Our target is a putative 4-hydroxy-4-methyl-2-oxoglutarate aldolase, or possibly one domain of it. The site in question is a patch where helices, strands and loops meet, and the binder was a 63-residue miniprotein with three helices.

Here is the target: MSTVDLAAHPVATGVSRERLARLDTAALSDALDSLGIAGVLPGLAARVPGAVAFGPAYTVRYRPVADRAGFRNAANYLDEVPAGAVVVIDNGGSLTCTNWGSLLTAVARSRGLAGTVLHGSARDLAEVRELGYPLHSTGVTMVSGKNRVELDRVQVELEIGGTAVAPGDLIFADDNGVLCVPAARLAEVVDRAERVDATERRIRAAVEAGSRLDEARAAYRYDRPWEGLGAGAGAGTGAGTGTGAASGSEGVDGVR

And here is the starting binder: MRTRRQTRADRRLLRRLAREGIRDPGFAFYALWGILVIAEMNPSLLEEARRHAEAVLEAARRR

Backbone model:
């Protein structure tokens, strides 16, 4: 009896979590560019240095309070967010009140959420950092959103900085920022990003071994890494001095 | 390392994800992704997570 292979599940995007974990926003951004896909969520700074988050988007839209007649809880949606999702919150990029603090961070961690991307402001950064919960936001403020903003809708398409974010799209966030990859294009983008990443590693290894930058880039087709090497599967041909297949160092591209 | 209290919460979440993924084919993707994350986060629940994932997959095939 075979065991379930969760990474190869047919309702998944066809992309394993292990493959994504080897990538970063730089490789993914280059892949998106090469495919003509808009994916950058600009202006969202990493609040927990070194933290990486990726997973399907759970989208949340806020709006200003139209009526102060009663308290409207702005965060009960967290009870519905699946483990492994990235919460993507649109509060219009507000710098004047917060949508995320230490309580929501504790709840999100207990539920196994991958991280939070906030087009708006957060608070309690010391505790968020202590907990190691990935958080990206437009800004930081101490001012509560209570009685200032209210939950409008969840799991609707958002537009952040000109980029559409649909529920279930892949969010990837690291120290450089935040990307959104359309779910329908995820396998293609990841395939491309892996080739970009592999080319960068080979160029770096060649340069570290003494090759000139211009020669290493020409040898590995820096501008079109996805076109591959054709018959030259031995990859070291045309590389700079002494860095061919005979290098005693395996280089970084084989360590993972 | 997950505590005993955290493990009880993880188990409840696994059960909820499985129930919702079985009931709603549109939720199956989220459910399976979440089950994987919990299994990675808490290896003591790996076999239980596997059983839940299989149940979600079985329900999705019947739809």
């Amino acid at each position: 009896m075979s065991t379930v292979d969760l990474a190869a599940h047919p309702v998944a995007t066809g992309v394993s979590r292990e493959r994504l974990a080897r990538l970063d926003t730089a490789a993914l951004s280059d892949a998106l560019d090469s495919l003509g896909i808009a994916g950058v969520l600009p202006g969202l700074a990493a609040r927990v240095p070194g933290a990486v988050a990726f997973g399907p988007a759970y989208t949340v839209r806020y709006r200003p309070v139209a009526d102060r007649a009663g308290f409207r809880n702005a965060a009960n949606y967290l009870d519905e967010v699946p483990a492994g999702a990235v919460v993507v919150i649109d509060n219009g990029g507000s710098l004047t009140c917060t949508n995320w603090g230490s309580l929501l961070t504790a709840v999100a961690r207990s539920r196994g959420l991958a991280g939070t991307v906030l087009h708006g402001s957060a608070r309690d950064l010391a505790e968020v950092r202590e907990l190691g919960y990935p958080l990206h936001s437009t800004g930081v403020t101490m001012v509560s959103g209570k009685n200032r903003v209210e939950l409008d809708r969840v799991q609707v398409e958002l537009e952040i900085g000109g980029t559409a974010v649909a529920p279930g799209d892949l969010i990837f966030a690291d120290d450089n920022g935040v990307l959104c990859v359309p779910a329908a294009r995820l396998a293609e983008v990841v395939d491309r990003a892996e080739r970009v990443d592999a080319t960068e590693r080979r160029i770096r290894a060649a340069v570290e071994a003494g090759s000139r930058l211009d020669e290493a880039r020409a040898a590995y087709r820096y501008d079109r890494p996805w076109e591959g090497l054709g018959a030259g599967a031995g990859a070291g041909t045309g590389a700079g001095t002494g860095t061919g297949a005979a290098s005693g160092s395996e280089g970084v591209d084989g360590v993972r | 390392m997950r505590t005993r209290r955290q493990t009880r919460a993880d188990r409840r979440l696994l059960r909820r994800l499985a129930r919702e993924g079985i009931r709603d084919p549109g939720f199956a993707f989220y459910a399976l992704w979440g089950i994987l994350v919990i299994a990675e986060m808490n290896p003591s629940l790996l076999e239980e997570a596997r059983r839940h994932a299989e149940a979600v997959l079985e329900a999705a095939r019947r739809r």

All the structures and binding effects you'll hear about are model predictions, and experiments might tell a different story.

At the start, the binder's second helix made most of the contacts, reaching the target's Arg17, Pro56 and the loop from Pro82 to Gly84. Its first helix lay by the target's Glu80 and Arg111, and its third met the target's His9. Each variant was made by mutating the best design so far, and was compared with it.

## Variant 1: position 41

We began with leucine in place of Met41, a second-helix residue with no lasting hold on the target. With this mutation, predicted binding held steady. The leucine only grazed the target's Gly112, so exchanging greasy side chains at this edge probably mattered little. The starting design stayed.

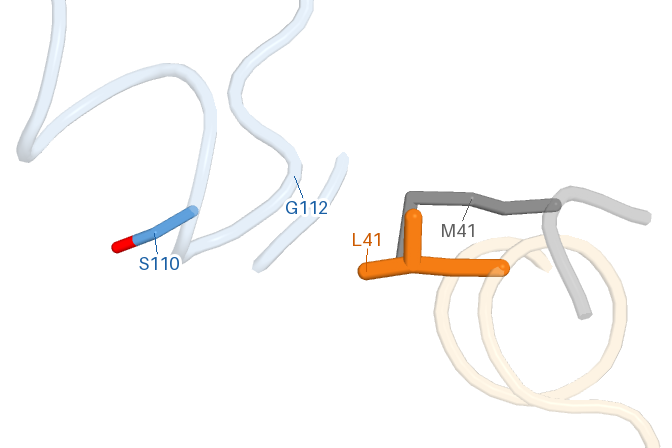
Leucine in place of Met41 near the target's Ser110 and Gly112, with the old side chain gray, the new one orange and target residues blue. Only one of the repeated predictions is pictured each time, with dashes for its possible hydrogen bonds; the text counts only contacts that most of the models share.

## Variant 2: positions 30 and 36

Next came glutamine in place of Tyr30 and alanine in place of Leu36, both in the second helix. The tyrosine had rested against the target's Pro56 and Pro82, hydrogen-bonding to its Gln155 and the backbone of Ala57 and Gly168. The leucine had touched the target's Leu6 and Arg17.

The binder was now predicted to bind much more readily, and both mutations were kept. Gln30 lay against the target's Pro56 and Gly168, Ala36 still reached its Leu6, and the binder's Arg2 gained a hydrogen bond to the target's Ser110 backbone. Smaller side chains may have let the helix settle better despite losing the tyrosine's hydrogen bonds, though we can't credit either mutation alone.

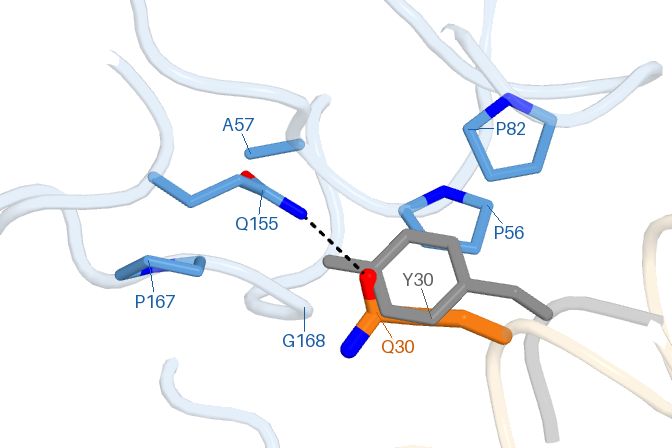
Glutamine in place of Tyr30, among the target's Pro56, Ala57, Pro82, Gln155 and Gly168.

## Variant 3: positions 30 and 37

Then we had lysine in place of Gln30 and glutamine in place of Val37. Gln30 had met the target's Pro56 and Gly168, and the valine its Ala83 and Gly84. This variant's affinity was estimated to be far below that of the best design so far, and it was dropped. No reliable bound arrangement emerged. Burying a charge, or crowding the loop with a longer polar side chain, could each have been responsible.

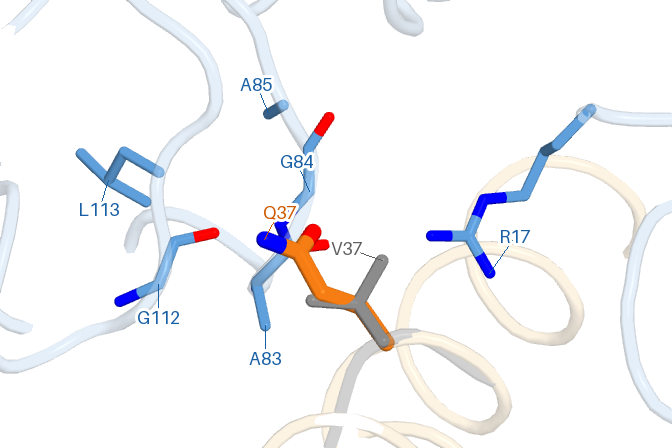
Glutamine in place of Val37, overlaid on the earlier pose near the target's Arg17, Ala83 and Gly84.

## Variant 4: position 49

In the third helix, isoleucine went in place of Ala49, which had no persistent target contact. The prediction classed this variant as affinity-lowering, and it was set aside. The isoleucine made no persistent contact either, so the interface doesn't explain the loss. Perhaps its branched bulk disturbed the binder's own helices.

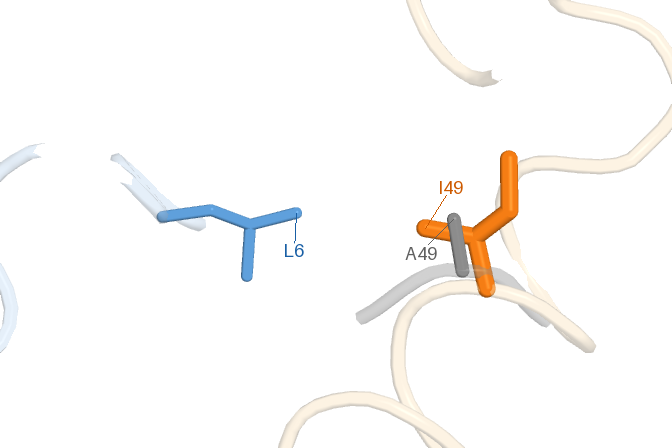
Isoleucine in place of Ala49, with the target's Leu6.

## Variant 5: position 13

Over in the first helix, glutamate went in place of Leu13, which had just brushed the target's Ala83. With this mutation, predicted binding improved greatly, and it was carried forward. Glu13 formed a salt bridge with the target's Arg111 and a hydrogen bond to its Ala83 backbone. Notice that this was a single mutation. The likely explanation is that a carboxylate could satisfy two polar partners that leucine could not.

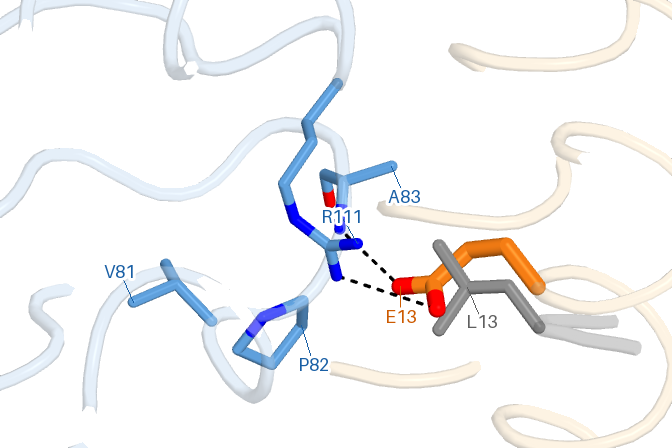
Glutamate in place of Leu13, beside the target's Ala83 and Arg111.

## Variant 6: positions 29 and 57

This variant had leucine in place of Phe29 and histidine in place of Leu57. From the second helix, the phenylalanine had touched the target's Thr13 and Pro56; from the third, Leu57 had touched its His9 and Val11.

The binder was expected to bind about as before, and neither mutation was kept. The pose shifted, Leu29 met the target's Ala12, and His57 found no regular partner. The binder's Arg16 also lost its salt bridge to the target's Glu80. The contacts don't tell us why those losses cost so little.

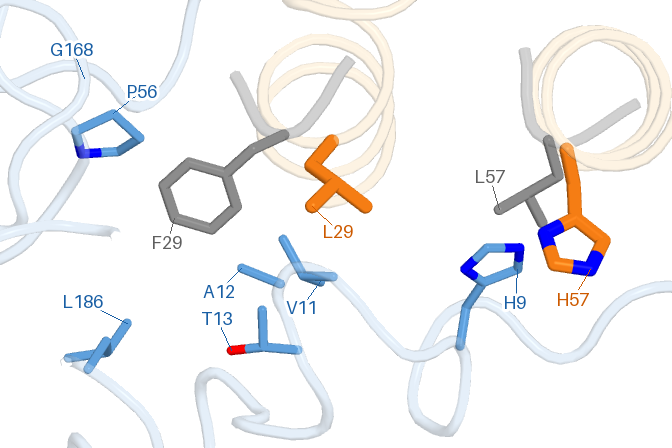
Leucine in place of Phe29 and histidine in place of Leu57, near the target's His9, Val11, Ala12, Thr13 and Pro56.

## Variant 7: positions 33 and 40

Now take asparagine in place of Trp33 and tryptophan in place of Glu40, both in the second helix. Trp33 had nestled among the target's Arg17, Leu20, Phe54, Gly55, Pro56, Gly84 and Leu170, hydrogen-bonding to the Gly84 backbone. Glu40 had formed a salt bridge with the target's Arg17.

Estimated affinity fell far below that of the best design so far, with no dependable pose, and the pair was discarded. Asparagine presumably couldn't fill the ring's largely nonpolar pocket, but the acidic partner for the target's Arg17 had gone too.

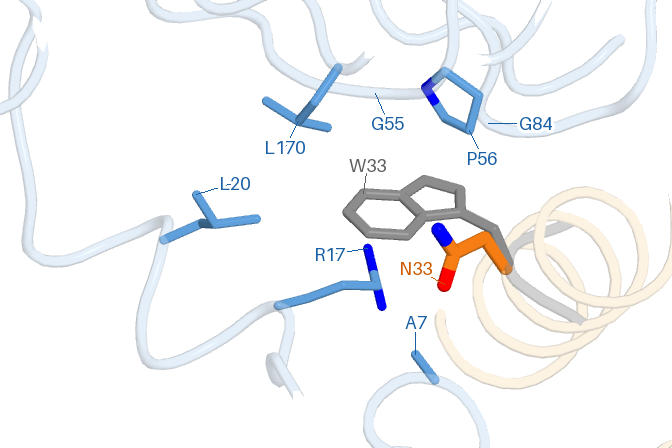
Asparagine in place of Trp33, overlaid on the earlier pose among the target's Arg17, Leu20, Gly55, Pro56, Gly84 and Leu170.

## Variant 8: positions 13 and 30

Here asparagine went in place of Glu13, the partner of the target's Ala83 and Arg111, and leucine in place of Gln30, which lay against its Pro56 and Gly168. The variant was predicted to be strongly affinity-lowering, and was not kept. Asn13 scarcely reached the target's Arg111, while Leu30 sat against its Pro56 and Pro82. A shorter, neutral side chain at 13 plausibly hurt, although the leucine may have contributed.

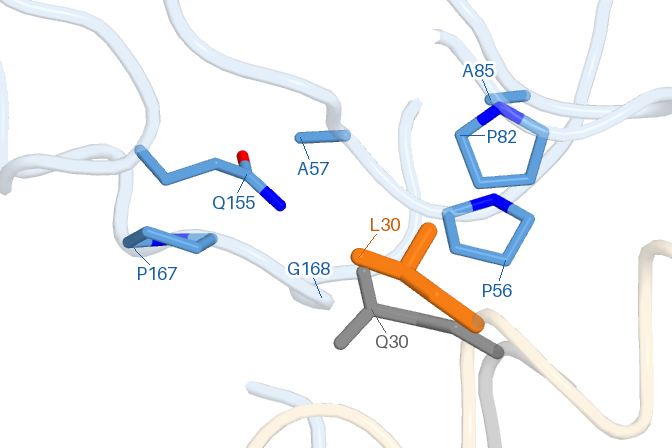
Leucine in place of Gln30, near the target's Pro56, Pro82 and Gly168.

## Variant 9: positions 28 and 57

Next, leucine went in place of Ala28, a second-helix residue without a regular target partner, and arginine in place of Leu57, which touched the target's His9 and Val11. With these mutations, modelled binding improved, and both were carried forward.

Leu28 reached the target's Val11 and Ala12. Arg57 lay along its Leu6 and His9 and hydrogen-bonded to the Leu6 backbone. Added nonpolar contact and a long hydrogen-bond donor both seemed to suit this stretch, but their shares can't be separated.

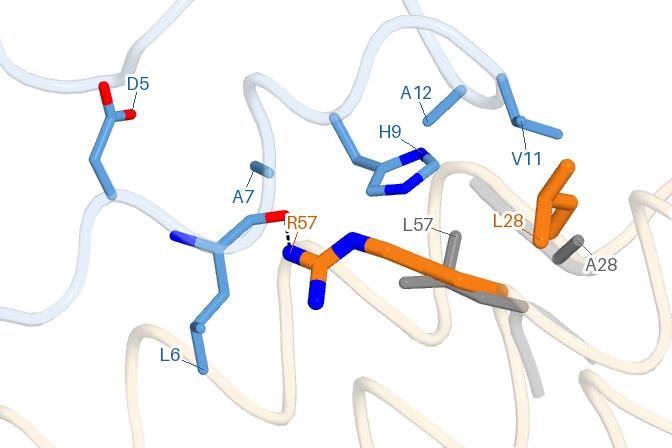
Arginine in place of Leu57 and leucine in place of Ala28, beside the target's Leu6, His9, Val11 and Ala12.

## Variant 10: positions 13 and 36

We then had leucine in place of Glu13, which held the target's Ala83 and Arg111, and lysine in place of Ala36, which touched its Leu6. The binder was predicted to bind much less readily, so both were dropped. The pose moved, Leu13 only skimmed the glutamate's partners, and Lys36 made no lasting contact. This fit the earlier evidence for glutamate at 13, though lysine may also have suited the nonpolar spot at 36 poorly.

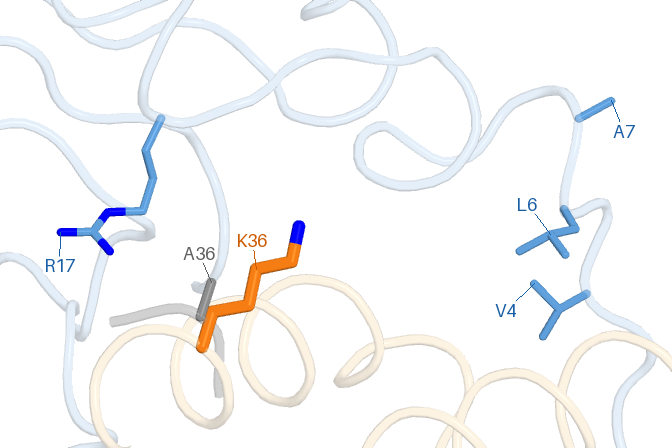
Lysine in place of Ala36, near the target's Val4, Leu6, Ala7 and Arg17.

## Variant 11: positions 38 and 40

Along the second helix, threonine went in place of Ile38, which leaned on the target's Ala83, and methionine in place of Glu40, the salt-bridge partner of its Arg17. Affinity was estimated to be much lower than for the best design so far, and the variant was rejected. It couldn't be placed on the target with confidence. Both variants lacking Glu40 fared this way, suggesting that its charge mattered, but each carried a second mutation.

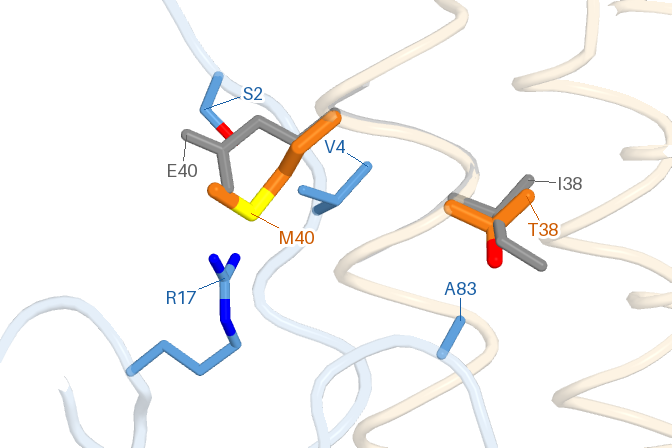
Methionine in place of Glu40 and threonine in place of Ile38, overlaid on the earlier pose near the target's Arg17 and Ala83.

## Variant 12: position 2

In the binder's opening loop, glutamate went in place of Arg2, which had hydrogen-bonded to the target's Ser110 backbone. The prediction marked this as affinity-lowering, and arginine stayed. Glu2 made no stable contact, probably because a carboxylate can't donate a hydrogen bond to a backbone carbonyl. The binder's Gln6 picked up the target's Ser110, but its Leu28, Phe29 and Arg57 each lost a contact.

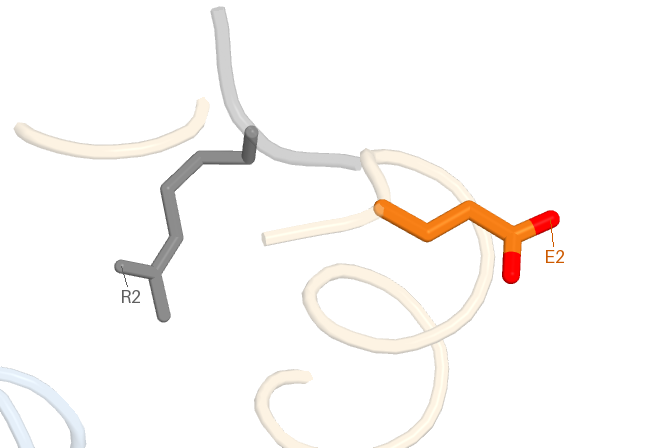
Glutamate in place of Arg2, with the old binder overlaid on the new pose and no target residue close enough to show.

## Variant 13: position 17

Back in the first helix, phenylalanine went in place of Leu17, which rested on the target's Pro82. With this mutation, computed binding weakened sharply, and it was not kept. The ring still touched that proline, but the binder's Phe27 no longer did, and its Arg16 lost a hydrogen bond to the target's Glu80 backbone. The extra bulk may have displaced its neighbors.

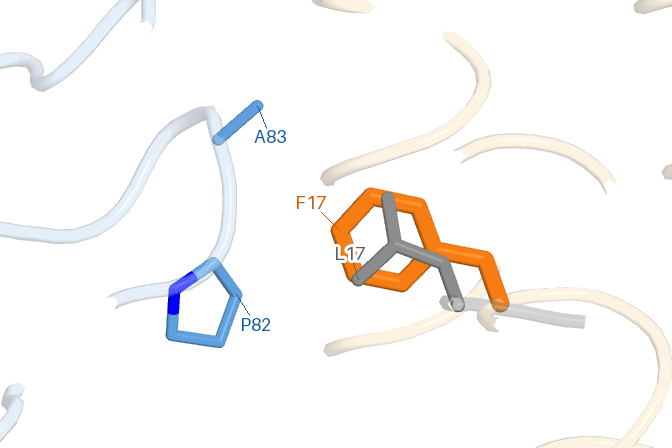
Phenylalanine in place of Leu17, by the target's Pro82 and Ala83.

## Variant 14: position 21

Then came leucine in place of Gly21, at the end of the first helix and with no sustained target contact. The binder was expected to bind far less readily, and glycine stayed. Leucine didn't engage the target either, so contacts offer no explanation. Glycine often allows a tight turn out of a helix, and that may have been its job here.

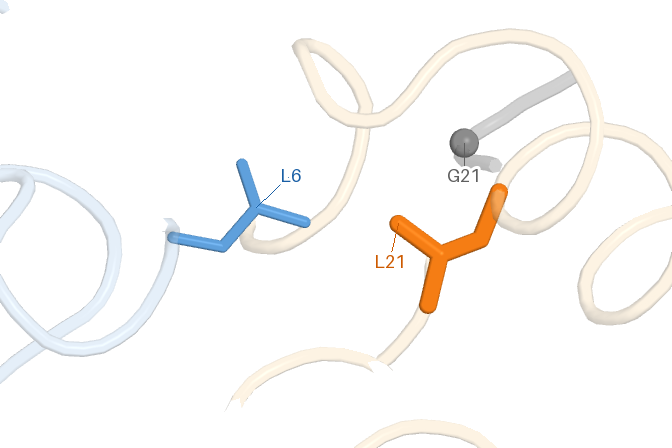
Leucine in place of Gly21, with the target's Leu6.

## Variant 15: positions 35 and 41

This variant put methionine in place of Ile35 and asparagine in place of Met41, both in the second helix. The isoleucine had grazed the target's Leu6, and Met41 by now touched its Gly112. Estimated affinity was close to that of the best design so far, which stayed. Met35 brushed the target's Val4, and Asn41 had no steady partner. Both positions appeared peripheral.

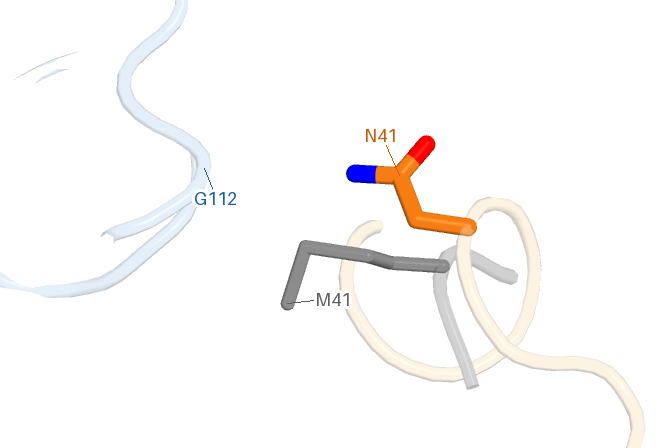
Asparagine in place of Met41, near the target's Gly112.

## Variant 16: position 32

In the same helix, isoleucine went in place of Leu32, which lightly touched the target's Leu6, Ala7, His9 and Ala12. The variant was predicted to be affinity-preserving, and was not adopted. Isoleucine settled against the target's Val11, apparently trading one modest nonpolar contact for another.

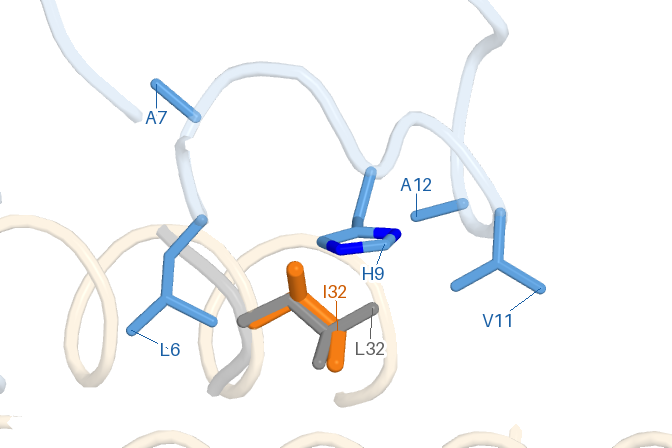
Isoleucine in place of Leu32, among the target's Leu6, Ala7, His9, Val11 and Ala12.

## What the target wants

So the best design overall was variant 9, carrying Glu13, Leu28, Gln30, Ala36 and Arg57. It had a confidently modelled interface and was predicted to bind far better than the start.

Here is its sequence: MRTRRQTRADRRELRRLAREGIRDPGFLFQALWGIAVIAEMNPSLLEEARRHAEAVREAARRR

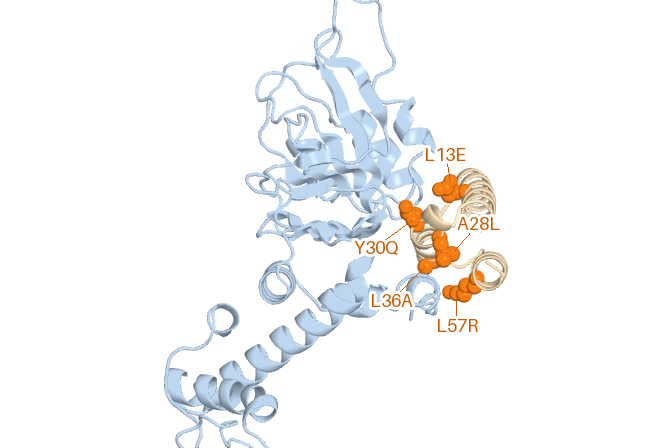
The whole final complex, with the target pale blue, the binder pale orange and side chains that differ from the start as orange spheres.

What should you take away? The predictions favor a second helix centered on the binder's Trp33, whose large ring filled the pocket by the target's Pro56 and Gly84. Around it, they favor glutamine at 30 together with a small residue at 36, and nonpolar side chains at 28, 37 and 38, although all of these were changed only in pairs.

They also favor acidic partners for the target's arginines: the binder's Glu13 for Arg111, the clearest single gain, and less certainly its Glu40 for Arg17. At the edges, they favor arginines at binder positions 2 and 57 to reach the target's backbone, and leucine at 17 against the target's Pro82. Binder positions 32, 35 and 41 tolerated the changes tried.

The predictions argue against removing those acids, shrinking Trp33, or putting an aromatic ring at 17. They also argue against adding bulk at the binder's Gly21 or Ala49, even though neither held on to the target.